Student: The target is a Dabb family protein from Algoriphagus.

Target sequence: MAKQKMIHQVYFWLHDVANTKEFLTEAVPMLGRCKTVGKFIAGTPAATADRDVVDHSFQVSCTLFFDSLEDQDIYQSDPLHLEFIEKYSSMWKKVQVYDIAI

Starting binder sequence: SEAHERKLARVIRETIRRAIRRDPAAFNRLNEEDKARFYKIFYKKLYRSMASVPSEQLEAYAEANEERFQRFYLGVIEYLLRKRAEAEGAAASR

Co-folded model of the target and the binder:
Amino acid sequence: MAKQKMIHQVYFWLHDVANTKEFLTEAVPMLGRCKTVGKFIAGTPAATADRDVVDHSFQVSCTLFFDSLEDQDIYQSDPLHLEFIEKYSSMWKKVQVYDIAI
Amino acid sequence: SEAHERKLARVIRETIRRAIRRDPAAFNRLNEEDKARFYKIFYKKLYRSMASVPSEQLEAYAEANEERFQRFYLGVIEYLLRKRAEAEGAAASR
Repeated sequence: MAKQKMIHQVYFWLHDVANTKEFLTEAVPMLGRCKTVGKFIAGTPAATADRDVVDHSFQVSCTLFFDSLEDQDIYQSDPLHLEFIEKYSSMWKKVQVYDIAI
Repeated sequence: SEAHERKLARVIRETIRRAIRRDPAAFNRLNEEDKARFYKIFYKKLYRSMASVPSEQLEAYAEANEERFQRFYLGVIEYLLRKRAEAEGAAASR
């Protein structure tokens, strides 16, 4: 059975932007430690020009690479992922996800 | 919009009720404190899965993902049971 590699891109808007550093440095790295996650990248809006097609309004973004759709499903129930939701989900007011086949 | 958020909340609550109805024995392994934690965690997880789905597609999306959401349901329950056992083990060791 052929495996579908994918990228899971997530953007978080926080209730209180003062929590951005904690969210970036303590919270989202837990996601990168989940068992089936390969490459993990996190960051904040880059200081690029403010153009109509550029959305700088989020506080934290992370990008997770999975070798298969099955690995992404396994990630969804990883204890670290569930702990992240329990401990930090009250910080965000909005989440946007893009799942990309590669 | 507020109309989208109201429908989203309704579909999430219905999804939670259906998941519990499909396997009430699993849910009833949780004590009352952990049932409250379950609702918080599972609601947030479903919200992340469905918040960007257009309003007119929400019910169809929830139906199409029912088996996946049932796996999430069981995963949250097992997480809470494990955390409870760890807490009780630590208390017994003091």

Tutor: All structures and binding effects here are predicted by computation, not measured in a laboratory.

Student: What does mutating the binder's Ser52 to Asp do?

Tutor: Predicted binding is about the same, so the starting design remains the incumbent, the best so far. Ser52 sits in a loop and only grazes the target's Gln96. The aspartate cannot be placed reliably, so its contacts are uncertain.

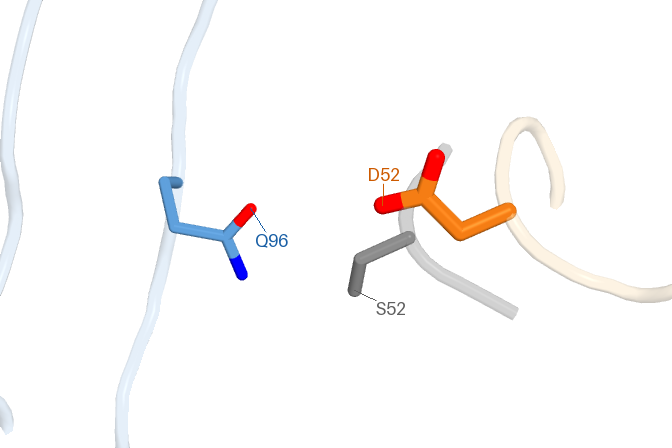
Ser52 to Asp beside target Gln96, with the old side chain gray, the new one orange and target residues blue. The close-ups each come from a single predicted structure, whose polar contacts are dashed; the discussion ignores those that don't recur across predictions.

Student: What about Arg48 to Leu, in the binder's third helix?

Tutor: Predicted binding is far stronger, and this mutant becomes the incumbent. Arginine hydrogen-bonds to the target's His81 and rests against its Trp92. Leucine gives up the hydrogen bond but keeps the tryptophan contact, while binder Lys83 gains a salt bridge to target Glu83. A nonpolar side chain probably suits this spot because it can be buried without stripping water from a charge.

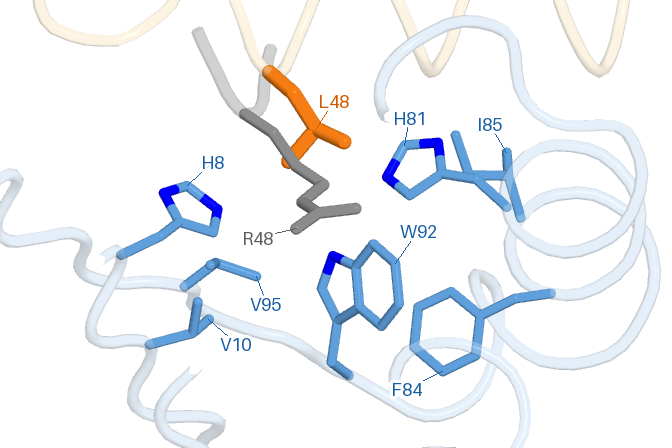
Arg48 to Leu among target residues including His81, Ile85, Trp92 and Val95.

Student: How does Tyr79 to Asn, in the binder's fourth helix, fare?

Tutor: It is predicted to bind far more weakly, so tyrosine stays. Tyr79 lies against the target's Pro79, Leu82 and Glu83 and hydrogen-bonds to its Glu86. Asparagine's position is uncertain, but it is probably too small and polar to replace the ring.

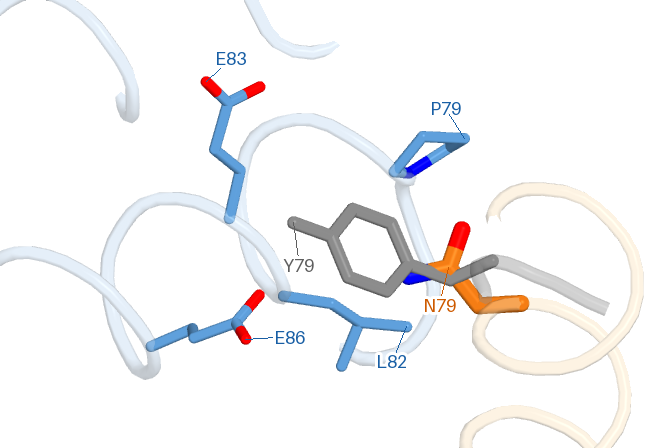
Tyr79 to Asn, with target Pro79, Leu82, Glu83 and Glu86.

Student: And Lys83 to Tyr, a turn along the same helix?

Tutor: The predicted effect is neutral, and the incumbent stands. Lysine's salt bridge to target Glu83 disappears, and tyrosine finds no lasting contact. That suggests the bridge contributes little.

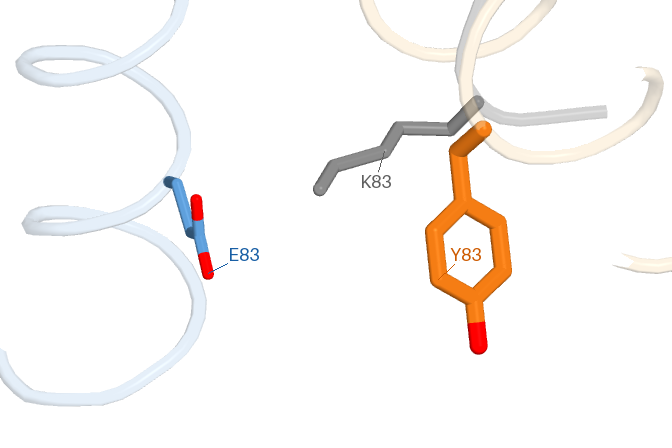
Lys83 to Tyr, with target Glu83.

Student: What happens with the binder's Phe72 to Asn?

Tutor: Computed binding hardly moves, so Phe72 is retained. Its ring, on the fourth helix, leans on the target's Gln76, whereas asparagine only brushes that residue and neighboring Ser77. The ring's contact appears dispensable.

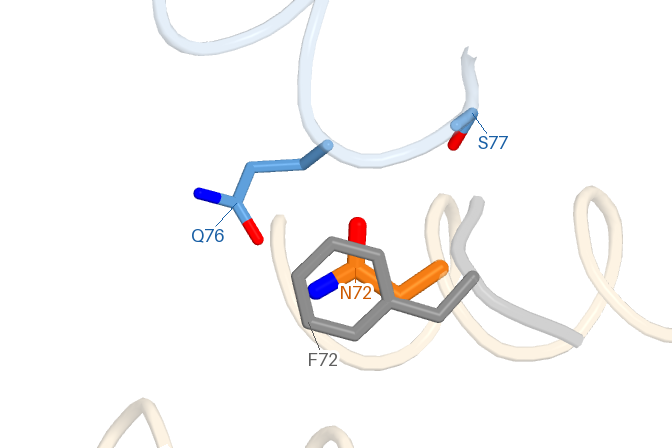
Phe72 to Asn, with target Gln76 and Ser77.

Student: What does Lys44 to Asp do in the binder's third helix?

Tutor: It leaves predicted binding much as it is, and is not kept. Lysine lies against the target's Ile85 and Ser89, while aspartate retains only Ser89, adding a hydrogen bond to it. Binder Lys40 also bonds to that serine, and binder Leu48 reaches target Ile85, but the rearrangement brings no net benefit.

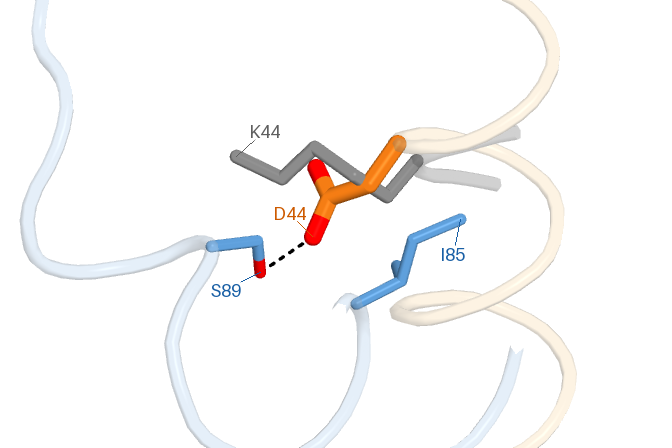
Lys44 to Asp, with target Ile85 and Ser89.

Student: How about the binder's Ser93 to Ala?

Tutor: Predicted binding is essentially unchanged, and the incumbent stays. At this end of the fourth helix, neither side chain keeps contact with the target.

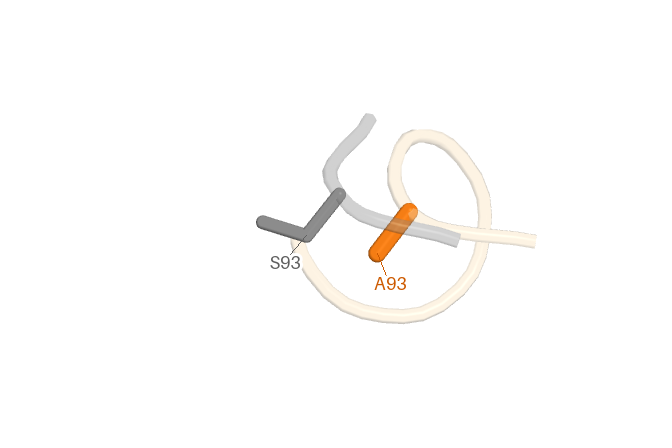
Ser93 to Ala, with no target residue near enough to draw.

Student: And the binder's Lys44 to Gln?

Tutor: The predicted effect is negligible, so lysine remains. Glutamine touches the same target residues, Ile85 and Ser89, and binder Arg82 gains a contact with target Pro79. As with aspartate, losing the positive charge seems not to matter.

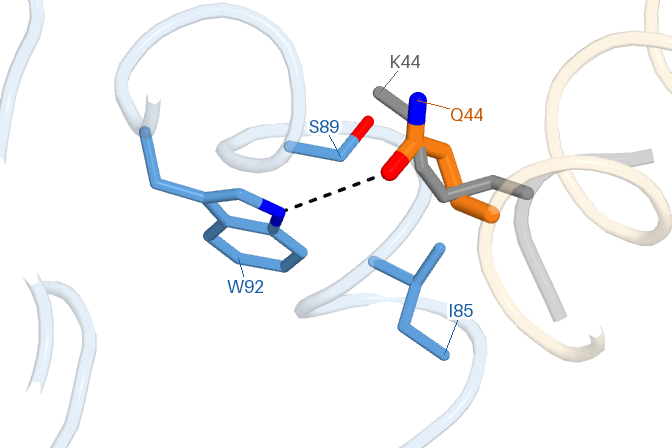
Lys44 to Gln, with target Ile85, Ser89 and Trp92.

Student: What about its neighbor, Lys45 to Leu?

Tutor: This mutation is predicted to boost binding, and joins Leu48 in the incumbent. Lysine hydrogen-bonds to the backbone and side chain of target Gln76, lying against that residue and Leu82. Leucine loses those bonds and nestles against the target's Gln76 and Ile85, and binder Leu48 now meets Ile85 too. The leucines plausibly form a hydrophobic patch worth more than the lost hydrogen bonds.

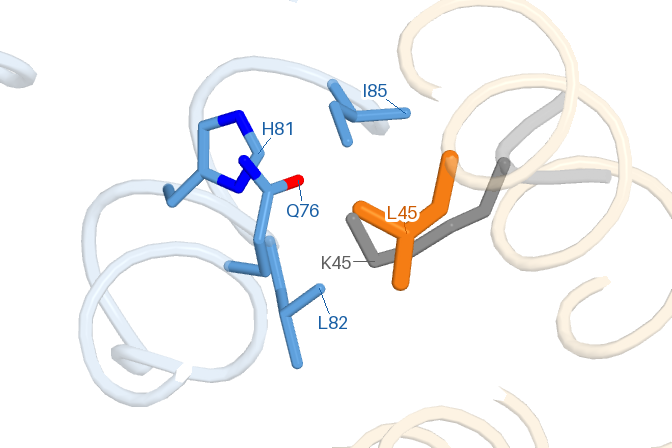
Lys45 to Leu, with target Gln76, His81, Leu82 and Ile85.

Student: What comes of the binder's Tyr79 to Met?

Tutor: Computed binding goes down sharply, and the mutant is dropped. Methionine still reaches the target's Pro79 and Leu82, but loses tyrosine's contact with Glu83 and hydrogen bond to Glu86. Hydrophobicity alone seems insufficient here, and both this and the asparagine mutant point to a need for the broad, rigid ring.

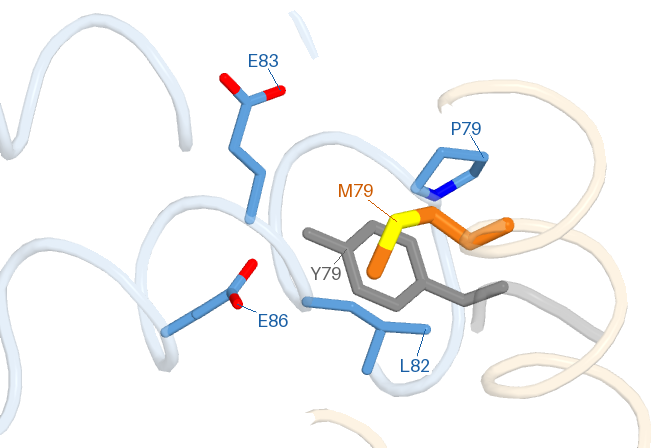
Tyr79 to Met, with target Pro79, Leu82, Glu83 and Glu86.

Student: How does Arg37 to Gly, in the binder's third helix, turn out?

Tutor: It is predicted to bind about as tightly as the incumbent, which keeps its place. Arginine's salt bridge to target Glu86 goes, and glycine makes no persistent contact. Binder Lys83 pairs with Glu86 instead, which may compensate.

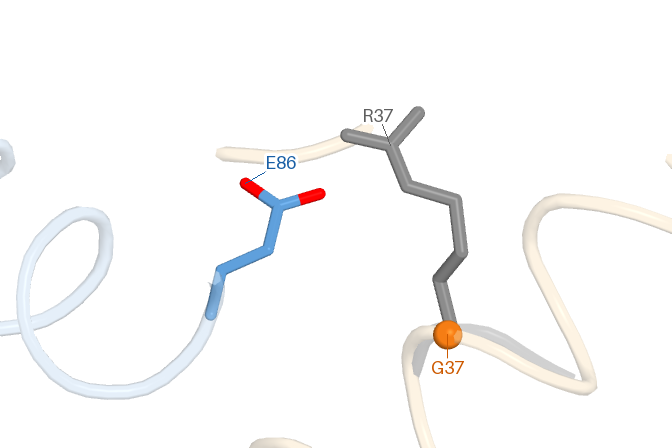
Arg37 to Gly, with target Glu86.

Student: And Ser49 to Asn, on the same helix?

Tutor: The predicted effect is positive, so Asn49 is carried forward with both leucines. Serine scarcely reaches the target's Gln76, whereas the longer asparagine hydrogen-bonds to it. Binder Lys40 also gains a hydrogen bond to the backbone of target Glu86, and binder Lys44 meets target Trp92. The amide's extra reach is a likely cause, though these other contacts may help.

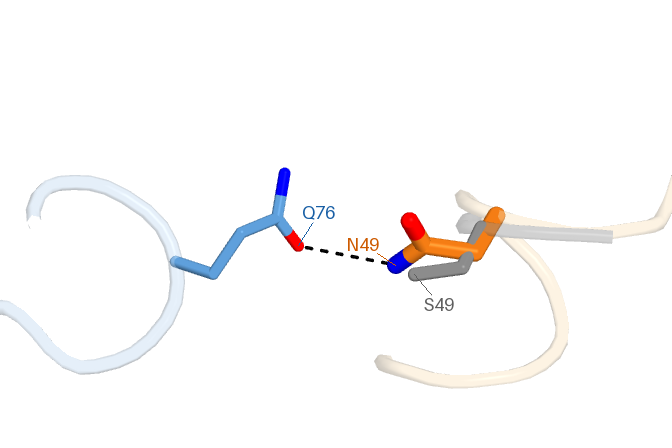
Ser49 to Asn, with target Gln76.

Student: What does the binder's Phe72 to Tyr do?

Tutor: Computed binding stays level, so the incumbent is unchanged. Tyrosine keeps the contact with target Gln76, and also touches and hydrogen-bonds to target Asp73. However, binder Arg68 loses its salt bridge to that aspartate, so one interaction may simply replace another.

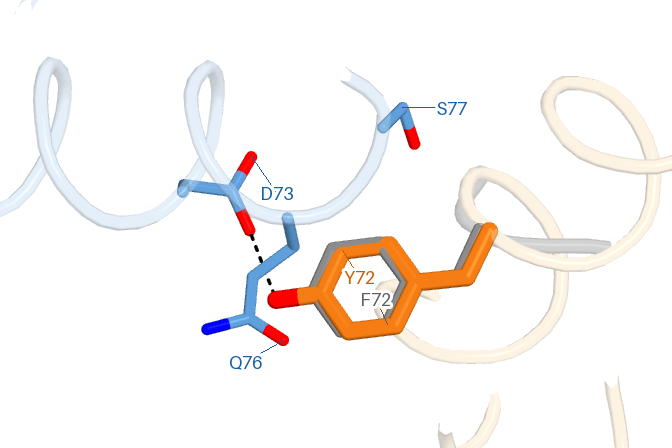
Phe72 to Tyr, with target Asp73, Gln76 and Ser77.

Student: How about the binder's Lys44 to Gly?

Tutor: This mutant is predicted to bind more tightly, and takes over as the incumbent. Lysine lies against the target's Ile85, Ser89 and Trp92, while glycine only skims Ile85 and Trp92. Binder Ile41 gains contact with target Leu82, but binder Tyr79 loses its hydrogen bond to target Glu86, and binder Lys83 its salt bridge to target Glu83.

These contacts do not readily explain the gain. Since aspartate and glutamine are both neutral in effect, removing the side chain altogether may let the helix settle more snugly.

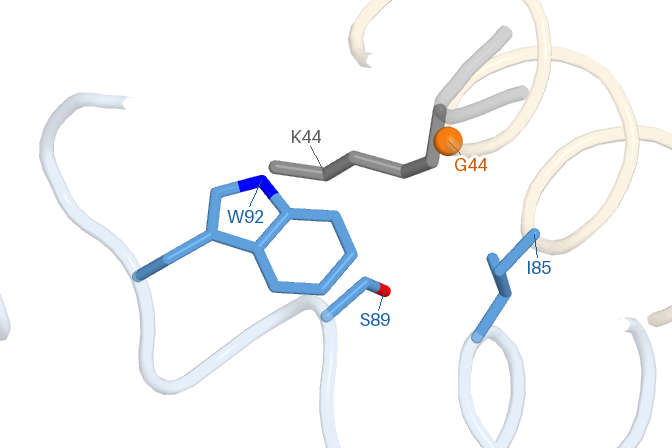
Lys44 to Gly, with target Ile85, Ser89 and Trp92.

Student: What about Ala51 to Val, in the binder's loop?

Tutor: There is no appreciable change in predicted binding, and alanine stays. Valine makes fuller contact with the target's Val95, which alanine only grazes, but that apparently adds little.

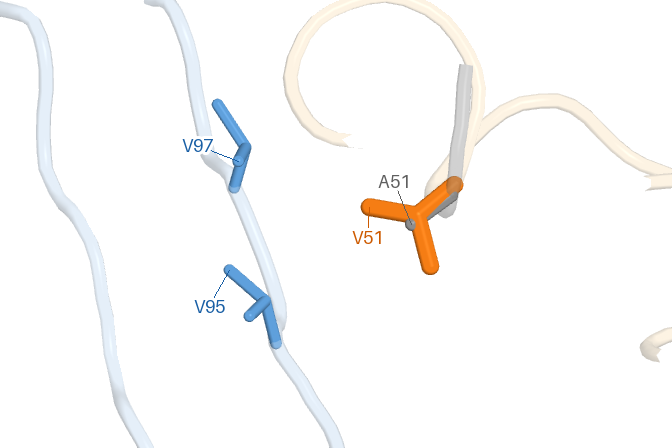
Ala51 to Val, with target Val95 and Val97.

Student: And the binder's Phe72 to Met?

Tutor: Predicted binding is similar, so the mutation is left out. Methionine rests on target Gln76 just as phenylalanine does. With asparagine and tyrosine also tolerated, this position looks permissive.

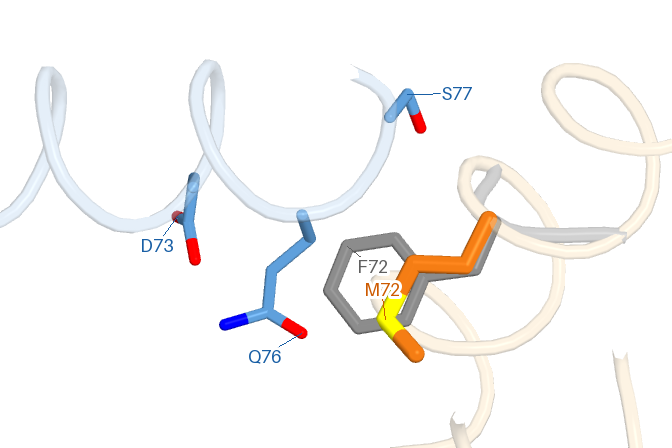
Phe72 to Met, with target Asp73, Gln76 and Ser77.

Student: What happens with Val76 to Ile, in the binder's fourth helix?

Tutor: Computed binding holds steady, and valine remains. Both side chains sit against the target's Leu82, so the extra carbon seems to offer nothing new.

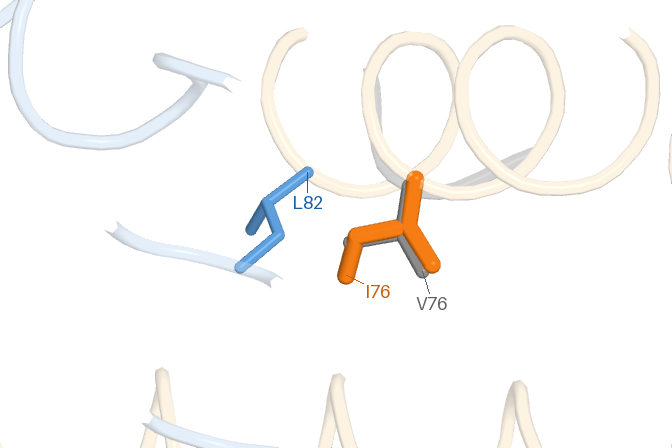
Val76 to Ile, with target Leu82.

Student: Which design comes out best overall?

Tutor: The incumbent carrying Lys44 to Gly, Lys45 to Leu, Arg48 to Leu and Ser49 to Asn. Its predicted binding is far stronger than the starting design's, and its interface is modelled with confidence.

Final binder sequence: SEAHERKLARVIRETIRRAIRRDPAAFNRLNEEDKARFYKIFYGLLYLNMASVPSEQLEAYAEANEERFQRFYLGVIEYLLRKRAEAEGAAASR

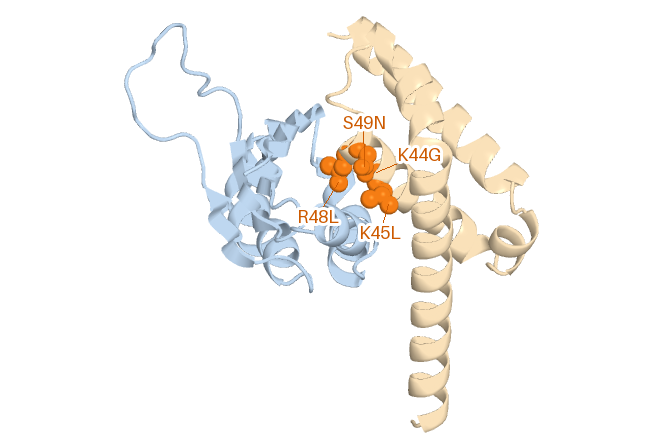
The whole final complex, with the target pale blue, the binder pale orange and the side chains that differ from the start as orange spheres.

Student: So what does this target want from a binder?

Tutor: The predictions favor hydrophobic side chains over the target's Leu82, Ile85, Trp92 and Val95. On the binder's third helix, that means leucine in place of a long, charged residue at 45 and especially at 48, with Ile41 and Tyr47 covering more of that surface. They also favor glycine at 44, and asparagine at 49 to hydrogen-bond with target Gln76.

On the binder's fourth helix, they favor keeping Tyr79 against the target's Pro79 and Leu82. Avoid asparagine or methionine there, as each is predicted to diminish binding greatly. The ring probably matters more than its hydrogen bond, which the best design lacks.

Binder positions 37, 51, 52, 72, 76, 83 and 93 tolerate the mutations tried. An extra contact or salt bridge is therefore no guarantee of stronger predicted binding, which appears to depend mostly on how well the binder fits the target's nonpolar patch.